Side-chain swaps in an antibody Fv against a nuclear transport factor 2 family protein

The target was a nuclear transport factor 2 family protein from Acidimicrobiia.

Target sequence: MGETIMEHPHVAILRTVVNAFRERDWDTVYQYWTDDLVIHYDGASPVAGSYRGRDEIMTMMNKIDDLTDGTFQVEIHDILGNDEHGIILYHEHAVRNGRRFDWNQIGIYHFRDGKFSEVWLHPTNQAEFDEFMSEPKEAHQ

Starting Fv, with heavy (HC) and light (LC) chains each numbered sequentially: VH: QVQLKESGPGLVAPSQSLSITCTVSGFSHFFVSDNWIRQPPGKGLEWLGMIRSSGSAYYNSALKSRLSITKDNSKSQVFLKMNSLQTDDTARYYCARTFHIFDPRVLEDYWGQGTLVTVSA VL: DIQMTQTTSSLSASLGDRVTISCRASHDVDYYLNWYQQKPDGTLKLLIYYADNLHSGVPSRFSGSGSGTDYSLTISNLEQEDVATYFCQQRVTEPRTFGGGTKLEIK

Folding the sequences together gives this model.
Amino acid sequence: MGETIMEHPHVAILRTVVNAFRERDWDTVYQYWTDDLVIHYDGASPVAGSYRGRDEIMTMMNKIDDLTDGTFQVEIHDILGNDEHGIILYHEHAVRNGRRFDWNQIGIYHFRDGKFSEVWLHPTNQAEFDEFMSEPKEAHQ
Amino acid sequence: QVQLKESGPGLVAPSQSLSITCTVSGFSHFFVSDNWIRQPPGKGLEWLGMIRSSGSAYYNSALKSRLSITKDNSKSQVFLKMNSLQTDDTARYYCARTFHIFDPRVLEDYWGQGTLVTVSA
Amino acid sequence: DIQMTQTTSSLSASLGDRVTISCRASHDVDYYLNWYQQKPDGTLKLLIYYADNLHSGVPSRFSGSGSGTDYSLTISNLEQEDVATYFCQQRVTEPRTFGGGTKLEIK
């Protein structure tokens, strides 16, 4: 009988939420958020700061989309986790003012009762990410 | 599932303003852009502008001074206003909603059937 | 603004043929390139997005390719229902400009 390898429950939850996000299944996404979830976006970019609860977090995500003209792309490289933490390793890019910039990002997840309670998002090349995201949008519409 | 329908005036006199409403059903208002496109008879498609979930609006630079795009999410409606109409603004006007979510393999795009607007004296 | 050029404005082919429609951008669009089909009744739908991804429900005889400024839509095994005008659109920046269109007819 073949051995079934079970991933850590927190890894399974992260994978479930990622897939639900891709499918626009917001009910499932929010099921895994605590009511007081805080997401910290590190650095000095226009999206840097701490966002508490659904409305602030979704506003931050839509701001990223607006700043990047709908070109912000996220690829998940790996999902790791244990009893206390989840880690998502991302590769991301966007195009702003006709220029593409690629970076890696680390997402660190705390859990409470199987839900995200606090998240830290850290671009690994922070200074360049901050500069890229802070460039004024050119006015040629 | 997802449906878009344009509602507009049909016939408009020159120098007047155009107002078109796009009603969107069966779709979330997160991570969307609502686009307006027109097609004059026998010609190609011209992108007029869009409004994102954030509320930011963007316009075709050649038409920007005459355009306004707004929305009311509580009514699931997107509005196009175009001022100072001329006969060459006669076209079929479409609304289209694009869902895009941080993954190049995930995009959905839905169009209304379009509404004909004739600018004539 | 990024100009999108489809140099072939109309194309005539036979059932079963393989046809390729070209689209050139004035600037690099980094795969943010969509292909749309407009049927004779005016109905528009997305065929290909992000240069080479098939939209839901699109037959596999449609494919996209390209990079940088040069992109193509290929229809293999042409069918009568493929009679339409095909538009490319860049989505890398605003305004989200369209190509001029290529009208495909069956001989």
């Amino acid at each position: 009988m073949g051995e079934t390898i079970m991933e850590h429950p927190h890894v399974a939850i992260l994978r479930t939420v990622v897939n639900a996000f891709r499918e626009r299944d917001w009910d499932t996404v929010y099921q895994y958020w605590t009511d007081d979830l805080v997401i910290h976006y590190d650095g000095a970019s226009p999206v840097a700061g701490s966002y508490r609860g659904r409305d602030e977090i979704m506003t931050m995500m839509n701001k990223i989309d607006d700043l990047t003209d709908g070109t912000f792309q996220v690829e998940i490289h790996d999902i790791l986790g244990n009893d206390e933490h989840g880690i998502i390793l991302y590769h991301e890019h966007a195009v702003r003012n006709g220029r593409r910039f690629d970076w890696n990002q680390i997402g660190i997840y705390h859990f409470r009762d199987g839900k995200f309670s606090e998240v830290w998002l850290h671009p690994t090349n922070q200074a360049e990410f901050d500069e890229f995201m802070s460039e004024p949008k050119e006015a040629h519409q | 599932q997802v449906q878009l329908k344009e509602s507009g005036p049909g016939l408009v006199a020159p120098s007047q303003s155009l107002s078109i409403t796009c009603t969107v059903s069966g779709f979330s208002h997160f991570f969307v852009s609502d686009n307006w496109i027109r097609q004059p008879p026998g010609k190609g498609l011209e992108w007029l502008g869009m409004i994102r979930s954030s509320g930011s609006a963007y316009y075709n630079s050649a038409l920007k001074s005459r355009l306004s795009i707004t929305k009311d999410n509580s009514k699931s409606q997107v509005f196009l206003k175009m001022n100072s109409l001329q006969t060459d603004d006669t076209a079929r006007y479409y609304c289209a909603r694009t869902f895009h979510i941080f993954d190049p393999r995930v995009l959905e795009d839905y169009w209304g059937q379009g509404t004909l607007v004739t600018v004539s004296a | 603004d990024i100009q999108m050029t489809q140099t072939t404005s109309s194309l005539s082919a036979s059932l079963g043929d393989r046809v390729t429609i070209s689209c050139r951008a004035s600037h690099d669009v980094d795969y943010y390139l969509n292909w749309y089909q407009q049927k004779p009744d005016g109905t528009l739908k997305l065929l290909i997005y992000y240069a080479d991804n098939l939209h839901s429900g699109v037959p596999s005889r449609f494919s996209g390719s390209g990079s940088g400024t040069d992109y193509s839509l290929t229809i293999s095994n042409l069918e009568q229902e493929d009679v339409a005008t095909y538009f490319c659109q860049q989505r890398v920046t605003e305004p989200r400009t369209f190509g001029g269109g290529t009208k495909l007819e069956i001989k």

All structures and binding effects described here were computed, not measured.

The first mutant was LC E94H, in CDR-L3, where the glutamate lay against the like-charged target loop residue D69. Carrying this swap, the binder was predicted to bind far more weakly than the starting design, which remained the baseline. The histidine hydrogen-bonded to D69, and LC R96 gained a salt bridge there. These apparently favorable contacts did not explain the loss.

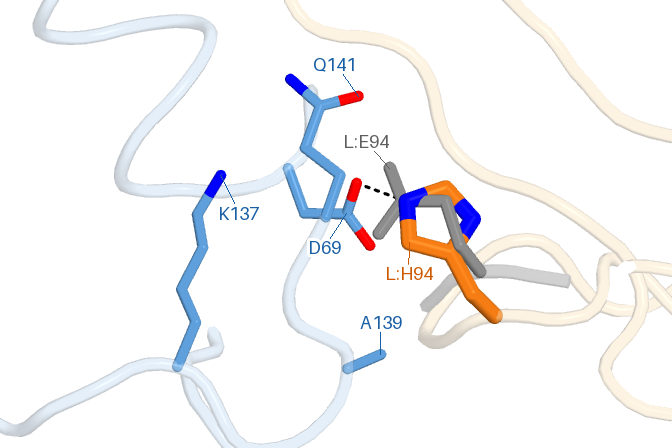
LC E94H beside target D69, K137, A139 and Q141, with the old side chain gray, the new one orange and target residues blue. Each close-up shows one of several predicted models, with close polar atoms joined by dashes; some don't hold up in repeat predictions, and the text doesn't count them.

HC F27L + HC I101L + LC D30S changed residues that touched target R24, target F21, and target V95 and R100, respectively. Predicted binding was greatly diminished, and the swaps were dropped. The mutant could not be placed reliably on the target. Losing the aromatic ring, the isoleucine's shape or the salt bridge to R100 could each have contributed.

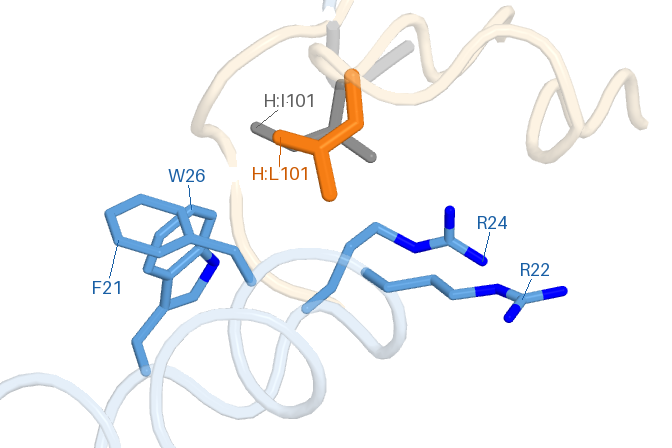
HC I101L with target F21, R22, R24 and W26.

HC S28G removed a CDR-H1 side chain that only grazed target W26. The computed call was much weaker binding, so the serine stayed. No dependable binding geometry emerged. So faint a contact hardly explained this, though glycine may have made the loop too flexible.

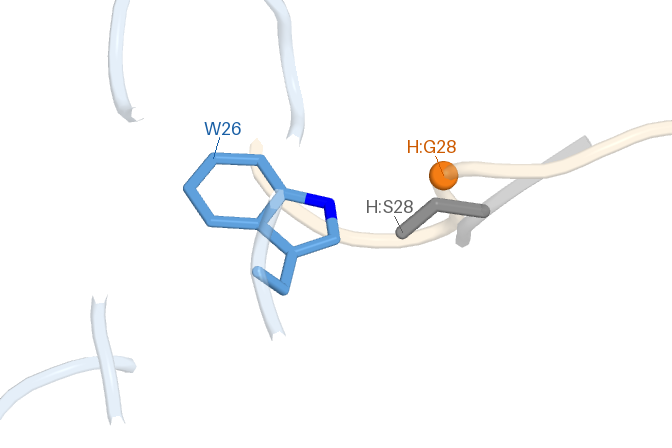
HC S28G, overlaid on the earlier design's pose, near target W26.

HC H100Y replaced a CDR-H3 histidine resting on target G70. The predicted outcome was a large improvement, and this mutant became the baseline. Tyrosine kept the G70 contact and hydrogen-bonded to the backbone of target F72. Nearby, HC F102 gained contact with target D65, although some packing elsewhere was lost. The longer aromatic side chain probably suited this loop because it could cover the glycine while reaching exposed backbone.

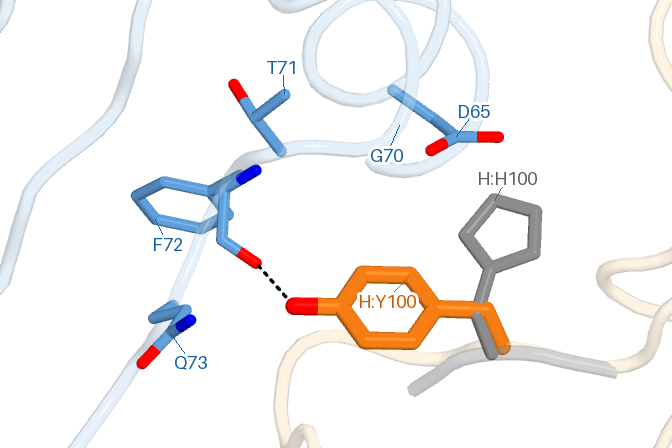
HC H100Y with target D65, G70, T71, F72 and Q73.

HC I101T + LC E94S exchanged the isoleucine against target F21 and the glutamate beside target D69. Judged against the baseline, the modelled hold was firmer, and both swaps were carried forward. The threonine lay against target R22 and hydrogen-bonded to its backbone. The serine bonded to D69, which also gained a salt bridge from HC R52. Relief of charge repulsion may have helped, but histidine had also removed that charge, so small size might matter too. Neither swap could be credited alone.

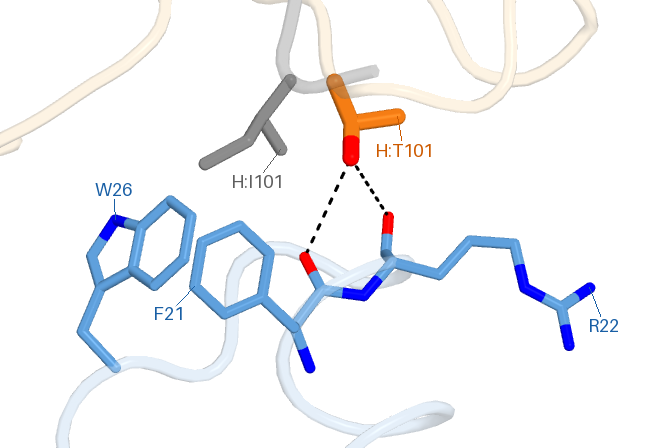
HC I101T with target F21, R22 and W26.

HC V32I enlarged a CDR-H1 valine that just brushed target R24. This mutant seemed, by prediction, to bind about as strongly as the baseline and was not kept. Isoleucine made no lasting target contact, suggesting that the extra carbon had little to reach.

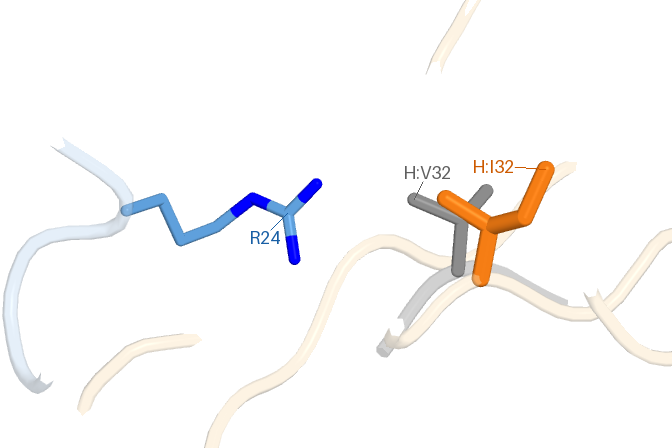
HC V32I near target R24.

HC P104E + LC S94T altered a proline against target strand residue Q73 and the serine bonded to target D69. With these swaps, the binder was impaired in predicted binding, and the baseline stood. Glutamate still touched Q73 and added a backbone hydrogen bond, but threonine held D69 only through its own backbone. The bonds from HC Y58 to target D66 and from HC T101 to target R22 also disappeared. Weaker bonding along the acidic patch was a possible cause, though either swap could have been responsible.

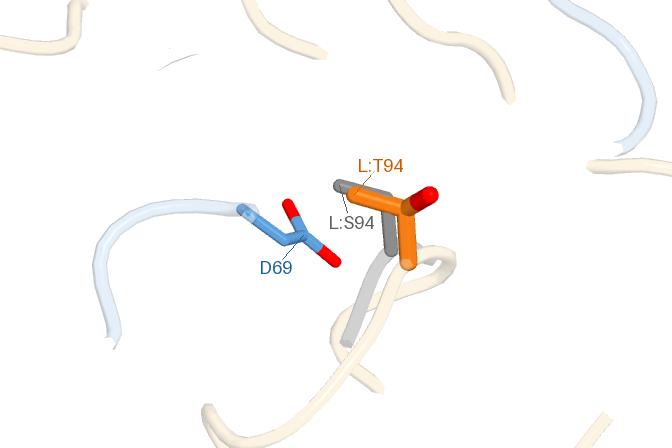
LC S94T beside target D69.

HC T101V + LC Y32Q + LC R91L changed residues that hydrogen-bonded to the target backbone at R22, T71 and G70, respectively. The tyrosine also bonded to target Q73. Computed binding fell sharply, and the mutant was discarded. Its position on the target was uncertain. Valine and leucine side chains cannot form hydrogen bonds, and glutamine lacks tyrosine's flat ring, so several anchors may have gone at once.

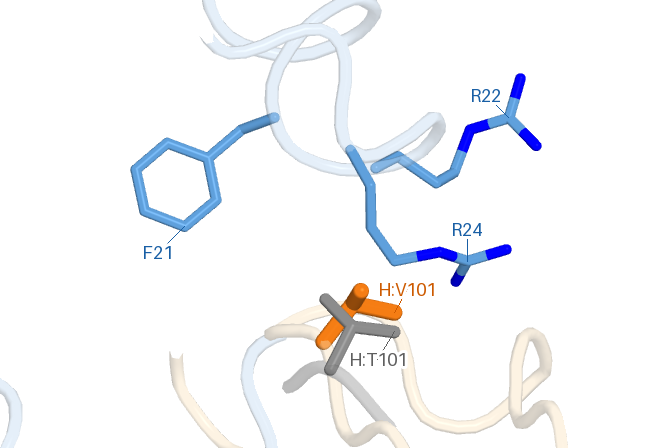
HC T101V with target F21, R22 and R24.

LC D30R + LC R96N replaced an aspartate salt-bridged to target R100 and an arginine salt-bridged to target D69. The prediction was unchanged binding, and the baseline was retained. LC R30 lay along target V95 and R100 and bonded to the backbone of G98, while LC N96 made no persistent contact. Either the original salt bridges contributed little, or the new contacts offset their loss.

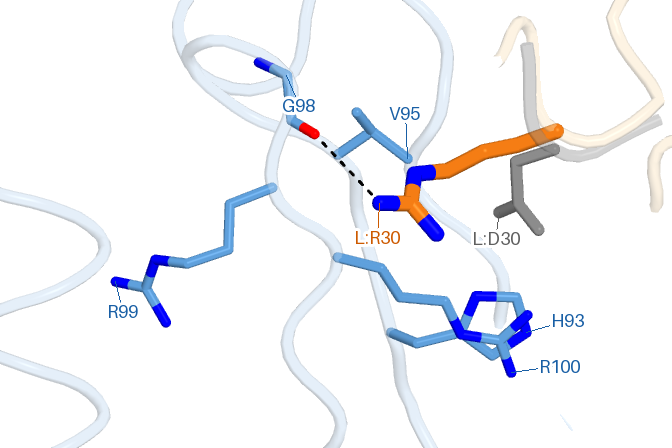
LC D30R with target H93, V95, G98, R99 and R100.

HC S28D returned to the CDR-H1 serine, which by now hydrogen-bonded to target R24 and W26. The computed outcome was no real change, so serine remained. Aspartate kept a bond to W26 and formed a salt bridge with R24, perhaps gaining only enough to repay the cost of shedding water. Together with the glycine result, this suggested that a small polar side chain sufficed.

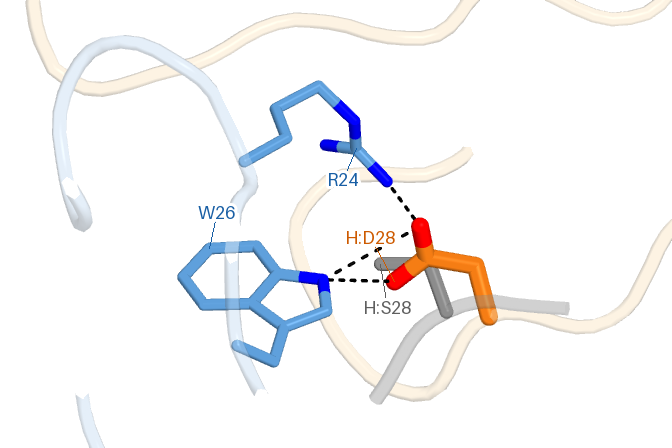
HC S28D with target R24 and W26.

HC F99L replaced a CDR-H3 ring lying against target R24. The predicted hold was neither firmer nor looser than the baseline's, and the swap was set aside. Leucine maintained the contact, although HC T101 lost its bond to target R22. Aromaticity appeared unnecessary here.

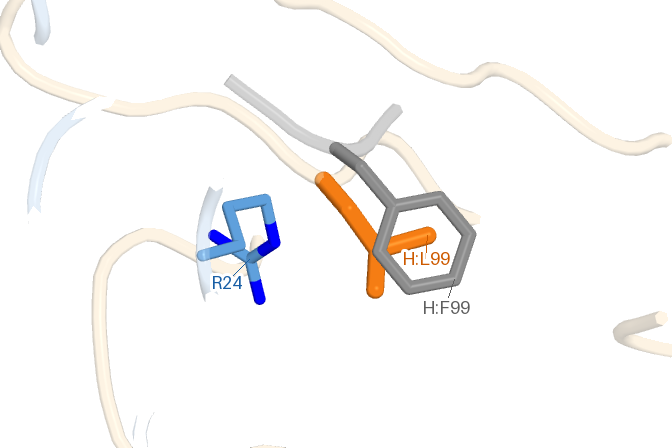
HC F99L beside target R24.

HC F99Y added a hydroxyl to that same ring against target R24. The mutant was expected to bind about as well as the baseline, which kept its phenylalanine. Tyrosine made the same contact without a new hydrogen bond, so general bulk seemed to be enough.

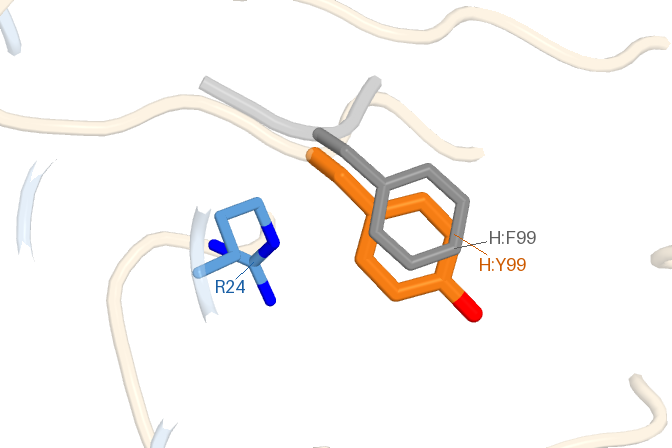
HC F99Y beside target R24.

HC D103S neutralized a CDR-H3 aspartate salt-bridged to target helix residue R22. Carrying it, the binder was severely impaired in predicted binding, and the aspartate was retained. Serine still hydrogen-bonded to R22, but the bonds from HC T101 to R22 and from LC Y50 to target Q73 were lost. A neutral hydroxyl apparently could not replace the charge pairing.

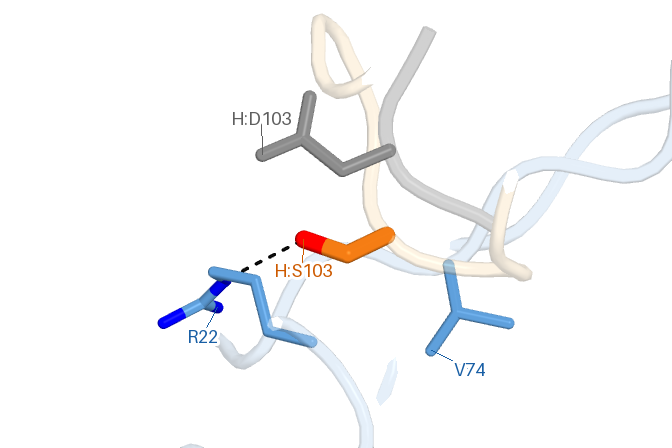
HC D103S with target R22 and V74.

HC F31L + HC P104V + HC V106N changed a phenylalanine against target F21, W26 and D65, the proline against target Q73, and a valine against target R22. Predicted binding was enhanced, and all three swaps were kept. Leucine touched F21, M61 and D65 and made a backbone hydrogen bond to N62. The new valine met T71 and bonded through its backbone to Q73, while asparagine bonded to R22 and R24. Replacing proline frees a backbone NH, but the earlier glutamate had formed a Q73 bond too, in a mutant predicted to be weaker. The gain probably reflected the combined packing and bonding, with no swap isolated.

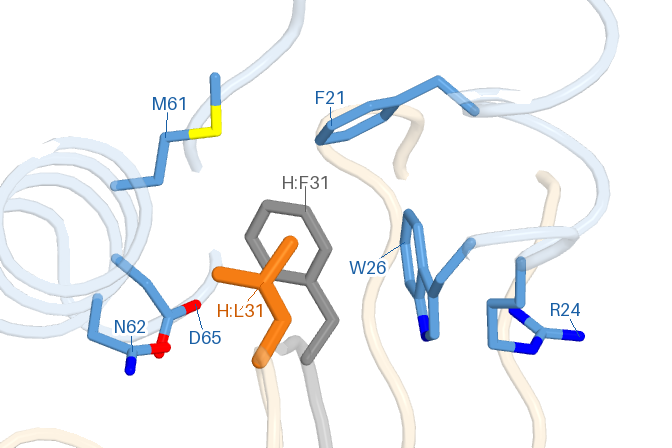
HC F31L with target F21, R24, W26, M61, N62 and D65.

This mutant was the best overall, with a confidently modelled interface and far better predicted binding than the start. It carried HC F31L + HC H100Y + HC I101T + HC P104V + HC V106N + LC E94S.

Final sequence: VH: QVQLKESGPGLVAPSQSLSITCTVSGFSHFLVSDNWIRQPPGKGLEWLGMIRSSGSAYYNSALKSRLSITKDNSKSQVFLKMNSLQTDDTARYYCARTFYTFDVRNLEDYWGQGTLVTVSA VL: DIQMTQTTSSLSASLGDRVTISCRASHDVDYYLNWYQQKPDGTLKLLIYYADNLHSGVPSRFSGSGSGTDYSLTISNLEQEDVATYFCQQRVTSPRTFGGGTKLEIK

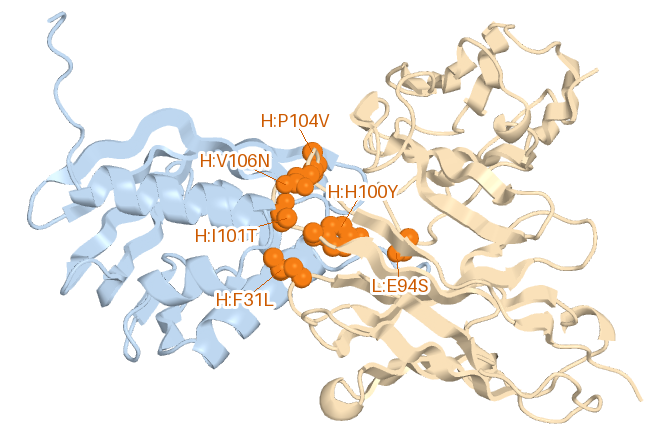
The final complex, with the target pale blue, the binder pale orange and side chains differing from the start as orange spheres.

The predictions favored hydrophobic side chains at HC 30, 31 and 102, covering the target's helical surface around F21 and M61, with HC F102 also pairing with the backbone of target V74. The clearest single-swap preferences were tyrosine at HC 100, over target G70, and aspartate at HC 103, facing target R22. The target's acidic D65, D66 and D69 were met by HC R52 and hydroxyl-bearing CDR-H2 residues, and target R24 by HC E108. Small polar residues at HC 101, HC 106 and LC 94, and valine at HC 104, were favored only in combinations. HC 32 and 99 tolerated conservative swaps without gain.

The predictions argued against glycine at HC 28, histidine at LC 94, losing the charge at HC 103, and jointly removing the side chains that bonded to the target backbone at R22, G70 and T71. An added hydrogen bond or salt bridge did not by itself ensure better predicted binding.